Designing a nanobody against a carbon storage regulator

An arginine sits at the end of a strand, just before a short helix, offering a positive charge in a site that also holds leucines and glutamines. It belongs to our target, the carbon storage regulator from the Stutzerimonas stutzeri group, and the binder is a nanobody (VHH).

Target sequence: MGKLLINRNRGQRVRLGVAEGHDPAELIRQLMTEGIWIEGEWVEARGQFRLVIEAPDGVQVLREELLANVR

Starting nanobody: QVKLEESGGGLVQAGRSLRLSCAASEHTFSRYDMGWFRQAPGKERESVAVIQSSDGSTSYADSVKGRFTISRDNAKKTLYLQMNSLKPEDTAVYYCAAVEDTINSEISWGQGTQVTVSS

Predicted structure:
Amino acid sequence: MGKLLINRNRGQRVRLGVAEGHDPAELIRQLMTEGIWIEGEWVEARGQFRLVIEAPDGVQVLREELLANVR
Amino acid sequence: QVKLEESGGGLVQAGRSLRLSCAASEHTFSRYDMGWFRQAPGKERESVAVIQSSDGSTSYADSVKGRFTISRDNAKKTLYLQMNSLKPEDTAVYYCAAVEDTINSEISWGQGTQVTVSS
């Protein structure tokens, strides 16, 4: 279970996907037992959402602006 | 912010390989999410490959999967793109991109390196 801190401007997104090289059956088991946890806080002074994402290692978290075909 | 300089572009025959490099100016290089974009004449700039700083995970455009490999060397502050089995449709200016996880961070771009694939 990994923990990641990501700051997002209003309207910015992250994509949660499946990393290559991980056993899909094991990833599903981890999701069924532990899930994915997302904690968010609006930081008024900075005008940003601060997200803390906890997920199994096989879950890939990417900023949308680095992906050409995200929505 | 971070200064990025691409190199390794050139004219190459279809089916051959080419390796692009992107040198970064910052010793905090390991904190950057990075990627390669490309822009062909008359087209929008598109994402080609991305590598995440936190765990090194990668993502690729469908058109390059299995042929291109993104990697990074934090000690050398360098991002790489290994391009195998090149096709004429890979012809484009290739740009290095970086985003630091800081407040108000925006994509930092290099100046680009031209890749031309001839048949």

All structures and binding outcomes here are computed, and none has been checked by experiment. Numbering runs sequentially along each chain, without an antibody scheme. Each candidate is built from, and compared with, the best design so far, called the reference. Mutations are always in the nanobody, which starts without a reliable modelled position on the target.

1. Q: What is the expected binding outcome of D101N/I103V, in CDR3? A: Likely comparable to the reference. Removing a negative charge and trimming a hydrophobic side chain leaves the nanobody without a convincing pose, so there are no contacts to compare. The starting design stays.

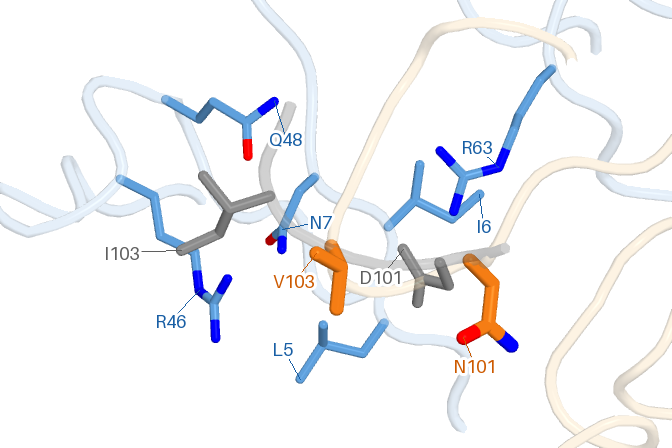
D101N/I103V near target N7, R46 and R63, with old side chains in gray, new ones in orange and target residues in blue. Only one of the repeated predictions is pictured each time, with dashes for its possible hydrogen bonds; a bond that most other predictions lack is treated as absent in the text.

2. Q: Does Q52V, in CDR2, leave the target held more firmly? A: Yes, more firmly, the prediction says. A defined pose emerges, with V52 resting against target Q60. Valine is compact and nonpolar, and may fit beside this strand more easily than a long, polar glutamine. Q52V is carried forward.

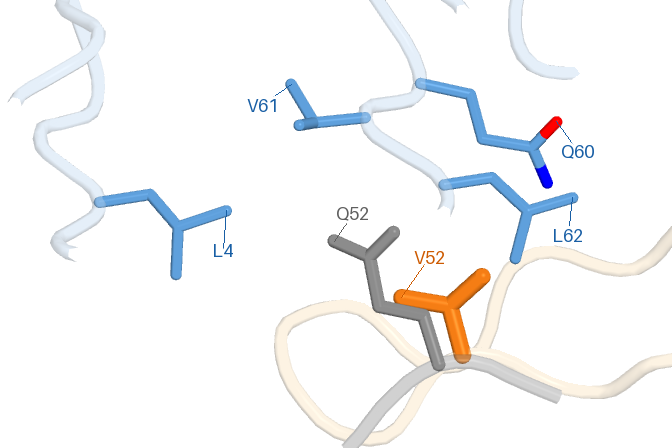
Q52V with target Q60, V61 and L62.

3. Q: Would I regret ordering T58I/I107R? A: Probably; predicted binding gets much worse. In the reference, CDR2's T58 grazes target Q60 and CDR3's I107 lies against target E65. An arginine beside that glutamate sounds attractive, yet the candidate has no dependable pose. Either mutation could be responsible.

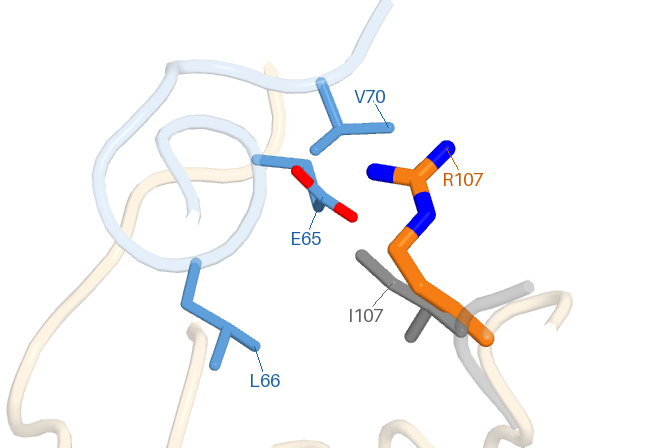
I107R, laid onto the reference pose, with target E65, L66 and V70.

4. Q: What does D101N alone do to predicted binding? A: Nothing. CDR3's D101 forms a salt bridge with target R63, and N101 replaces it with hydrogen bonds to the same arginine, including through the backbone. Nearby, binder T102 gains a backbone hydrogen bond to target N7, and binder S105 a hydrogen bond to target Q12. These may offset the lost charge pairing. The reference keeps D101.

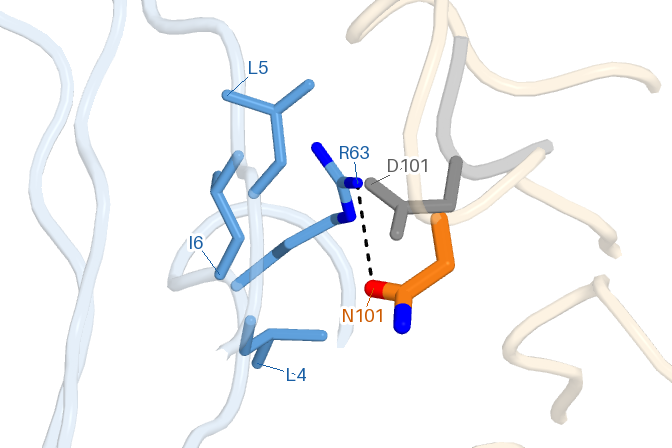
D101N with target L5, I6 and R63.

5. Q: What's the likely effect of D101G/I103M? A: Likely no real change. G101 gives up the salt bridge but makes a backbone hydrogen bond to target R63. Where I103 packs against target R46, M103 only brushes R46 and N7, while binder T102 again bonds to N7 through its backbone. In this setting, main-chain contacts seem able to stand in for the aspartate. Neither mutation is kept.

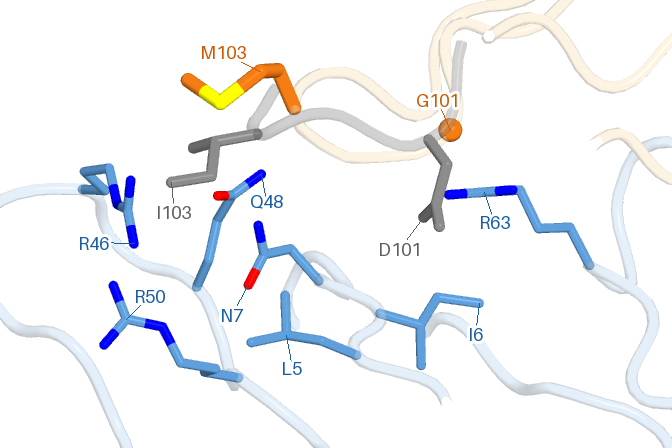
D101G/I103M with target N7, R46, Q48 and R63.

6. Q: Does the D33S variant bind more tightly than the reference? A: No; predicted binding is far weaker. D33, in CDR1, also forms a salt bridge with target R63, and with a shorter, neutral serine there the pose becomes uncertain. This suggests that the arginine's pairing with binder position 33 is harder to replace than its pairing with position 101.

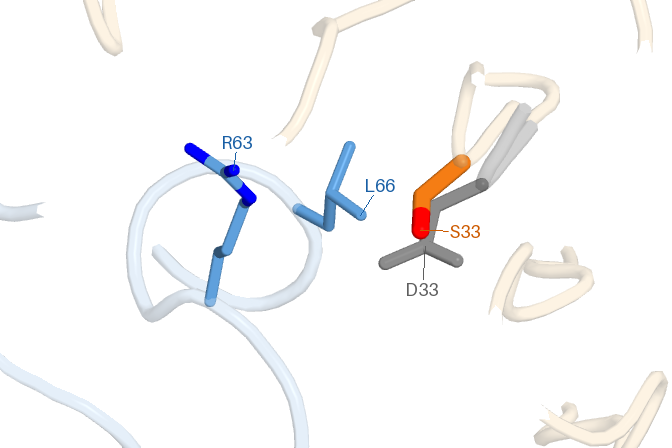
D33S with target R63 and L66.

7. Q: How is D101R/N104I expected to compare with the reference? A: Likely severely impaired. The reference has D101 paired with target R63 and N104, also in CDR3, lightly touching target N9 and Q48. The candidate cannot be placed with confidence. Repulsion between arginines is a plausible cause, but a hydrophobic isoleucine beside polar amides may also cost something.

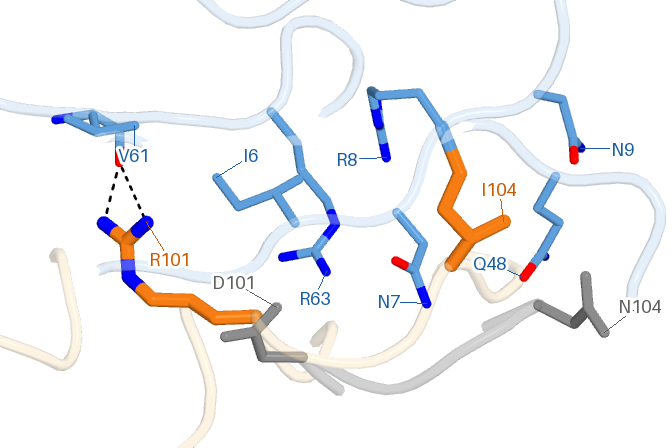
D101R/N104I with target N9, Q48 and R63.

8. Q: I'm curious whether R31K/E100S gives a firmer hold. A: No, a much looser one in the prediction, with no settled pose. Beforehand, CDR1's R31 has no consistent contact with the target, and CDR3's E100 only skims target R63. Such sparse contacts do not explain so large a drop.

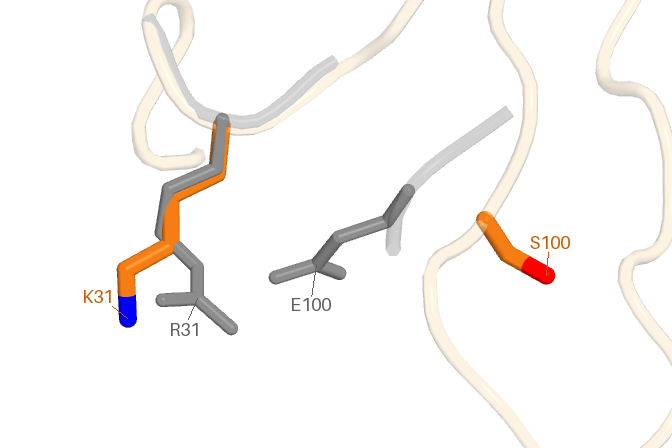
R31K/E100S, laid onto the reference pose, with no target residue close enough to draw.

9. Q: Is S57I an order I'd regret? A: Probably, since predicted binding falls sharply. S57, in CDR2, both nestles against target Q60 and hydrogen bonds to it. Isoleucine removes the hydroxyl and adds branched bulk, and the model no longer finds a clear pose. The spot appears to suit a small polar side chain.

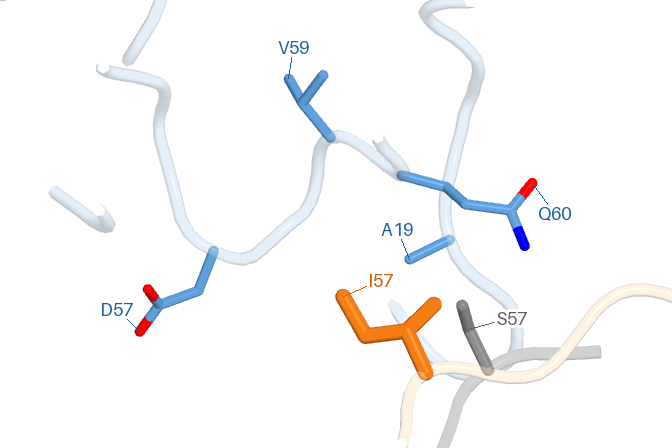
S57I with target A19, V59 and Q60.

10. Q: In brief, what is the predicted consequence of S57L/D101Y? A: Steep decline. The candidate replaces both the serine bonded to target Q60 and an aspartate paired with target R63, and loses its defined pose. Leucine may repeat isoleucine's problem at binder position 57, though the bulky tyrosine cannot be cleared of blame.

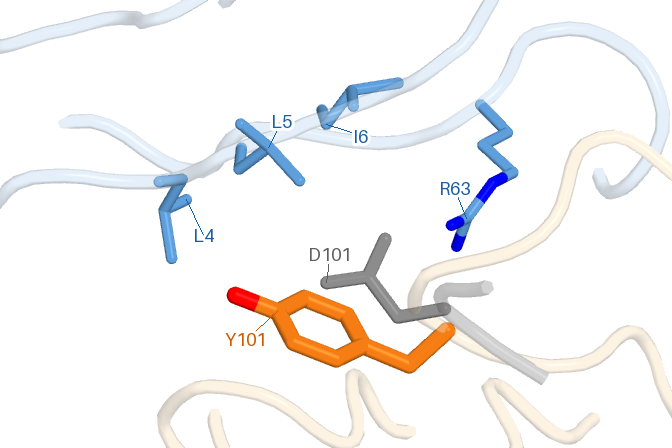
D101Y with target L5, I6 and R63.

11. Q: What is V52Y/D101N likely to do? A: Likely cause a large loss in binding. V52's packing on target Q60 and D101's salt bridge to target R63 give way to an uncertain placement. Because D101N alone makes little difference on this same reference, suspicion falls on the tyrosine, whose ring may be too big for the space valine fills.

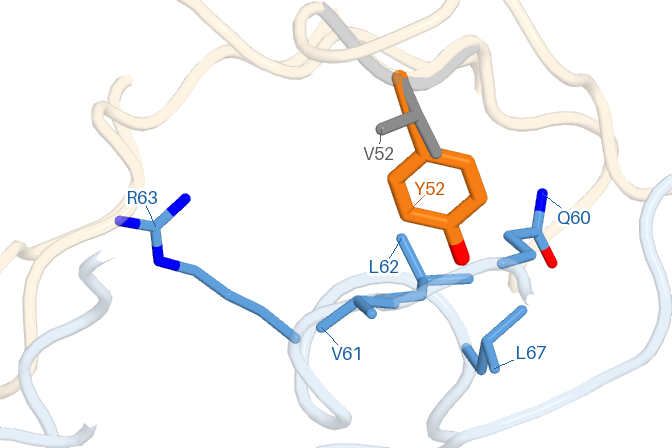
V52Y, laid onto the reference pose, with target Q60, L62 and R63.

12. Q: Is the target bound more tightly with V52Q/E100P? A: No; modelled binding is much weaker, and no pose is trustworthy. The valine against target Q60 reverts to the starting glutamine, while a proline, which restricts the backbone, replaces the glutamate at the edge of target R63. The reversion fits the earlier preference for valine, but proline's share is unknown.

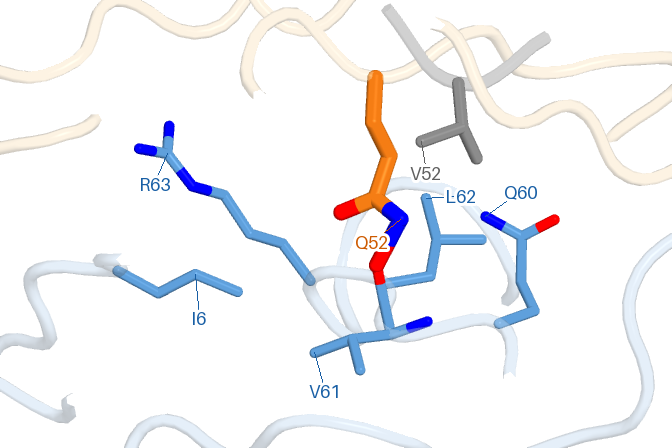
V52Q with target Q60, V61, L62 and R63.

13. Q: What binding outcome should we expect from D33E? A: Likely impaired relative to the reference. Glutamate keeps the charge that D33 presents to target R63 but adds a methylene, and the pose becomes unreliable. The drop is milder than with serine, which suggests that both charge and reach matter here.

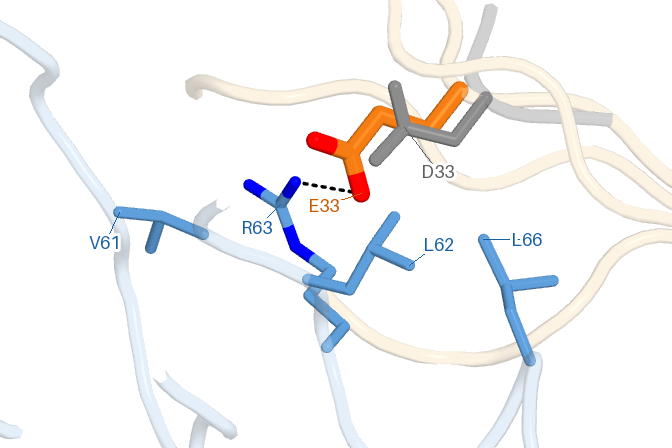
D33E with target L62, R63 and L66.

14. Q: Would S59F/E100G secure the target more firmly? A: Yes, more firmly, by prediction. CDR2's S59 only grazes target R15, Q60, L62 and L67, whereas F59 packs against the two leucines, a natural setting for an aromatic ring. G100, like the glutamate before it, makes only faint contact with target R63. Elsewhere, binder S105 gains a hydrogen bond to target Q48, and binder V50 stops packing on L62. The ring is a tempting explanation, but glycine could help by loosening CDR3. Both mutations join the reference.

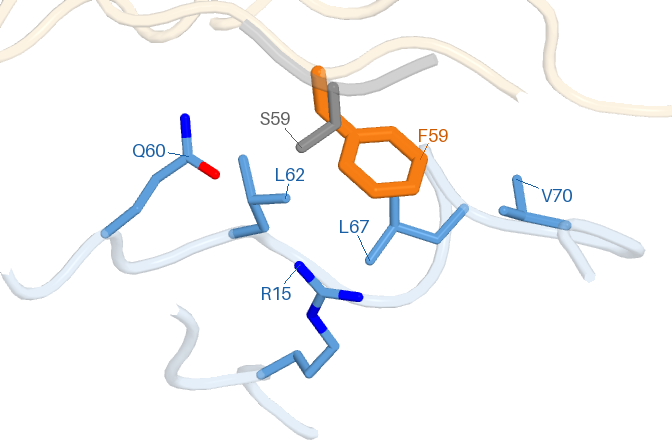
S59F with target R15, Q60, L62 and L67.

15. Q: Binding-wise, would I be sorry to have ordered D101S? A: Probably; the prediction is far worse. In the updated reference, D101 packs against target I6 and N7, hydrogen bonds to the N7 backbone and keeps its salt bridge with target R63. With serine, the pose is no longer clear. Since asparagine and glycine are tolerated in earlier candidates, the aspartate may matter more now that it has this wider role.

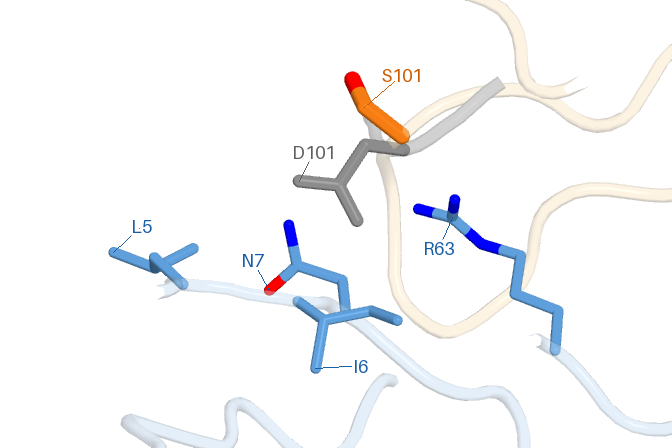
D101S, laid onto the reference pose, with target I6, N7 and R63.

16. Q: How would you sum up the predicted effect of D33Y/S57L? A: Sharp decline. Larger, uncharged side chains replace D33, the partner of target R63, and S57, the partner of target Q60, and no credible pose remains. Both positions have already proved sensitive to single mutations, so either or both could account for it.

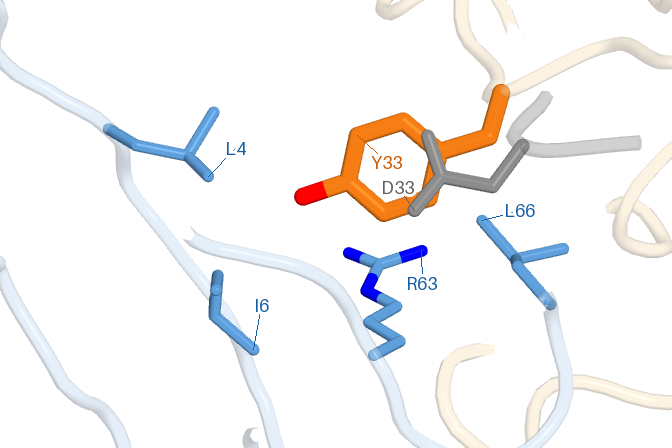
D33Y with target I6, R63 and L66.

17. Q: What's the probable effect of G35L/D101N? A: Likely a heavy loss in binding, with the nanobody's placement left in doubt. G35, in CDR1, just reaches target L66, and a leucine may not have room there. D101's contacts with target I6, N7 and R63 are also at stake. D101N is neutral only as tested on older references, so we cannot pin this on G35L.

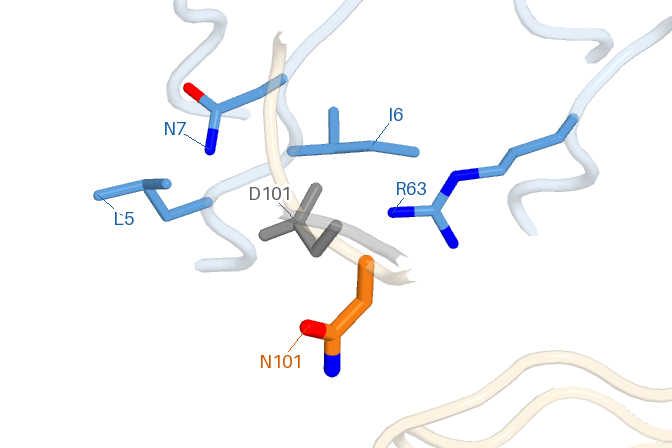
D101N, laid onto the reference pose, with target I6, N7 and R63.

18. Q: Does the N104T/S105N variant bind the target more tightly? A: Yes, it is predicted to bind much more tightly. In CDR3, N104 has no lasting target contact, while T104 makes a backbone hydrogen bond to target N9. S105 bonds to target Q48, whereas N105 bonds to the backbone of target N7 and, through both side chain and backbone, to target Q12. An amide can donate and accept hydrogen bonds, which suits this polar stretch. In the framework, binder E46 now packs on target N69, and binder D62 and S63 form main-chain hydrogen bonds with target R71. The two mutations cannot be credited separately, and both are kept.

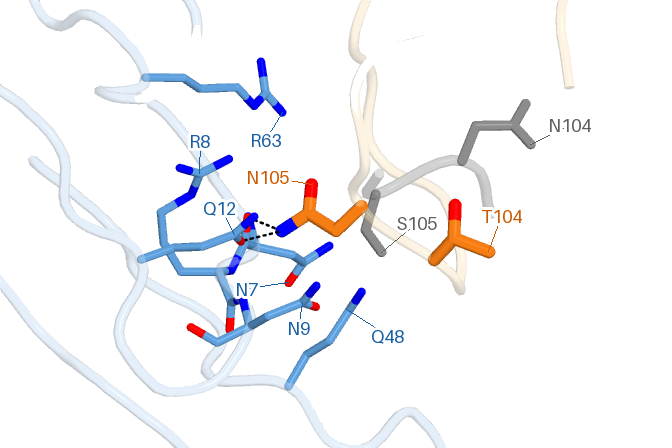
N104T/S105N with target N7, N9, Q12 and Q48.

The best design overall carries Q52V/S59F/E100G/N104T/S105N. It has a confidently modelled interface and is predicted to bind far better than the start.

Final nanobody: QVKLEESGGGLVQAGRSLRLSCAASEHTFSRYDMGWFRQAPGKERESVAVIVSSDGSTFYADSVKGRFTISRDNAKKTLYLQMNSLKPEDTAVYYCAAVGDTITNEISWGQGTQVTVSS

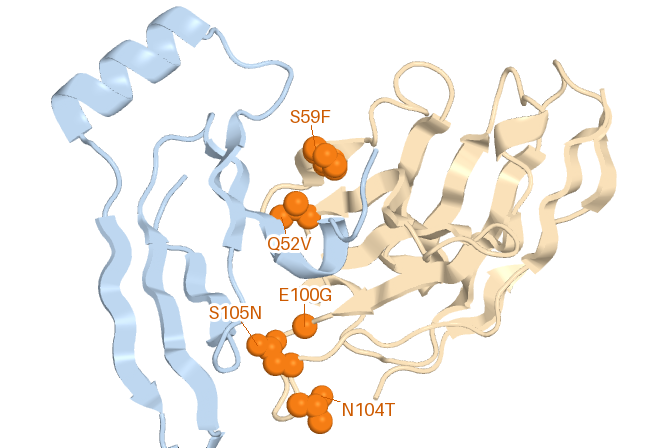
The whole final complex, with the target in pale blue, the binder in pale orange and side chains that differ from the start as orange spheres.

So what does this target want? At target R63, the predictions favor a short acidic partner, binder D33. Along target Q60 and L62, they favor a compact hydrophobic V52 beside a small, hydrogen-bonding S57. The nonpolar patch of target L62, L67 and V70 accommodates the aromatic F59, while target L66 is covered by binder F37, V50 and V99.

Around target N7, N9, Q12 and Q48, the favored CDR3 offers polar side chains and available backbone groups, as with T104 and N105. Binder D101 ends up bonded to target N7 and salt-bridged to target R46 instead of R63, so its role depends on the surrounding design. The framework contributes too, with binder E44 to S47, D62 and S63 holding the target's tail, including a salt bridge from binder E46 to target R71.

The predictions argue against lengthening or neutralizing binder D33, putting hydrophobic bulk at 57, returning to glutamine or moving to a large ring at 52, and swapping D101 for serine once it engages target N7. Leucine at binder position 35 and arginine at 101 or 107 also deserve caution, although each appears only alongside another mutation.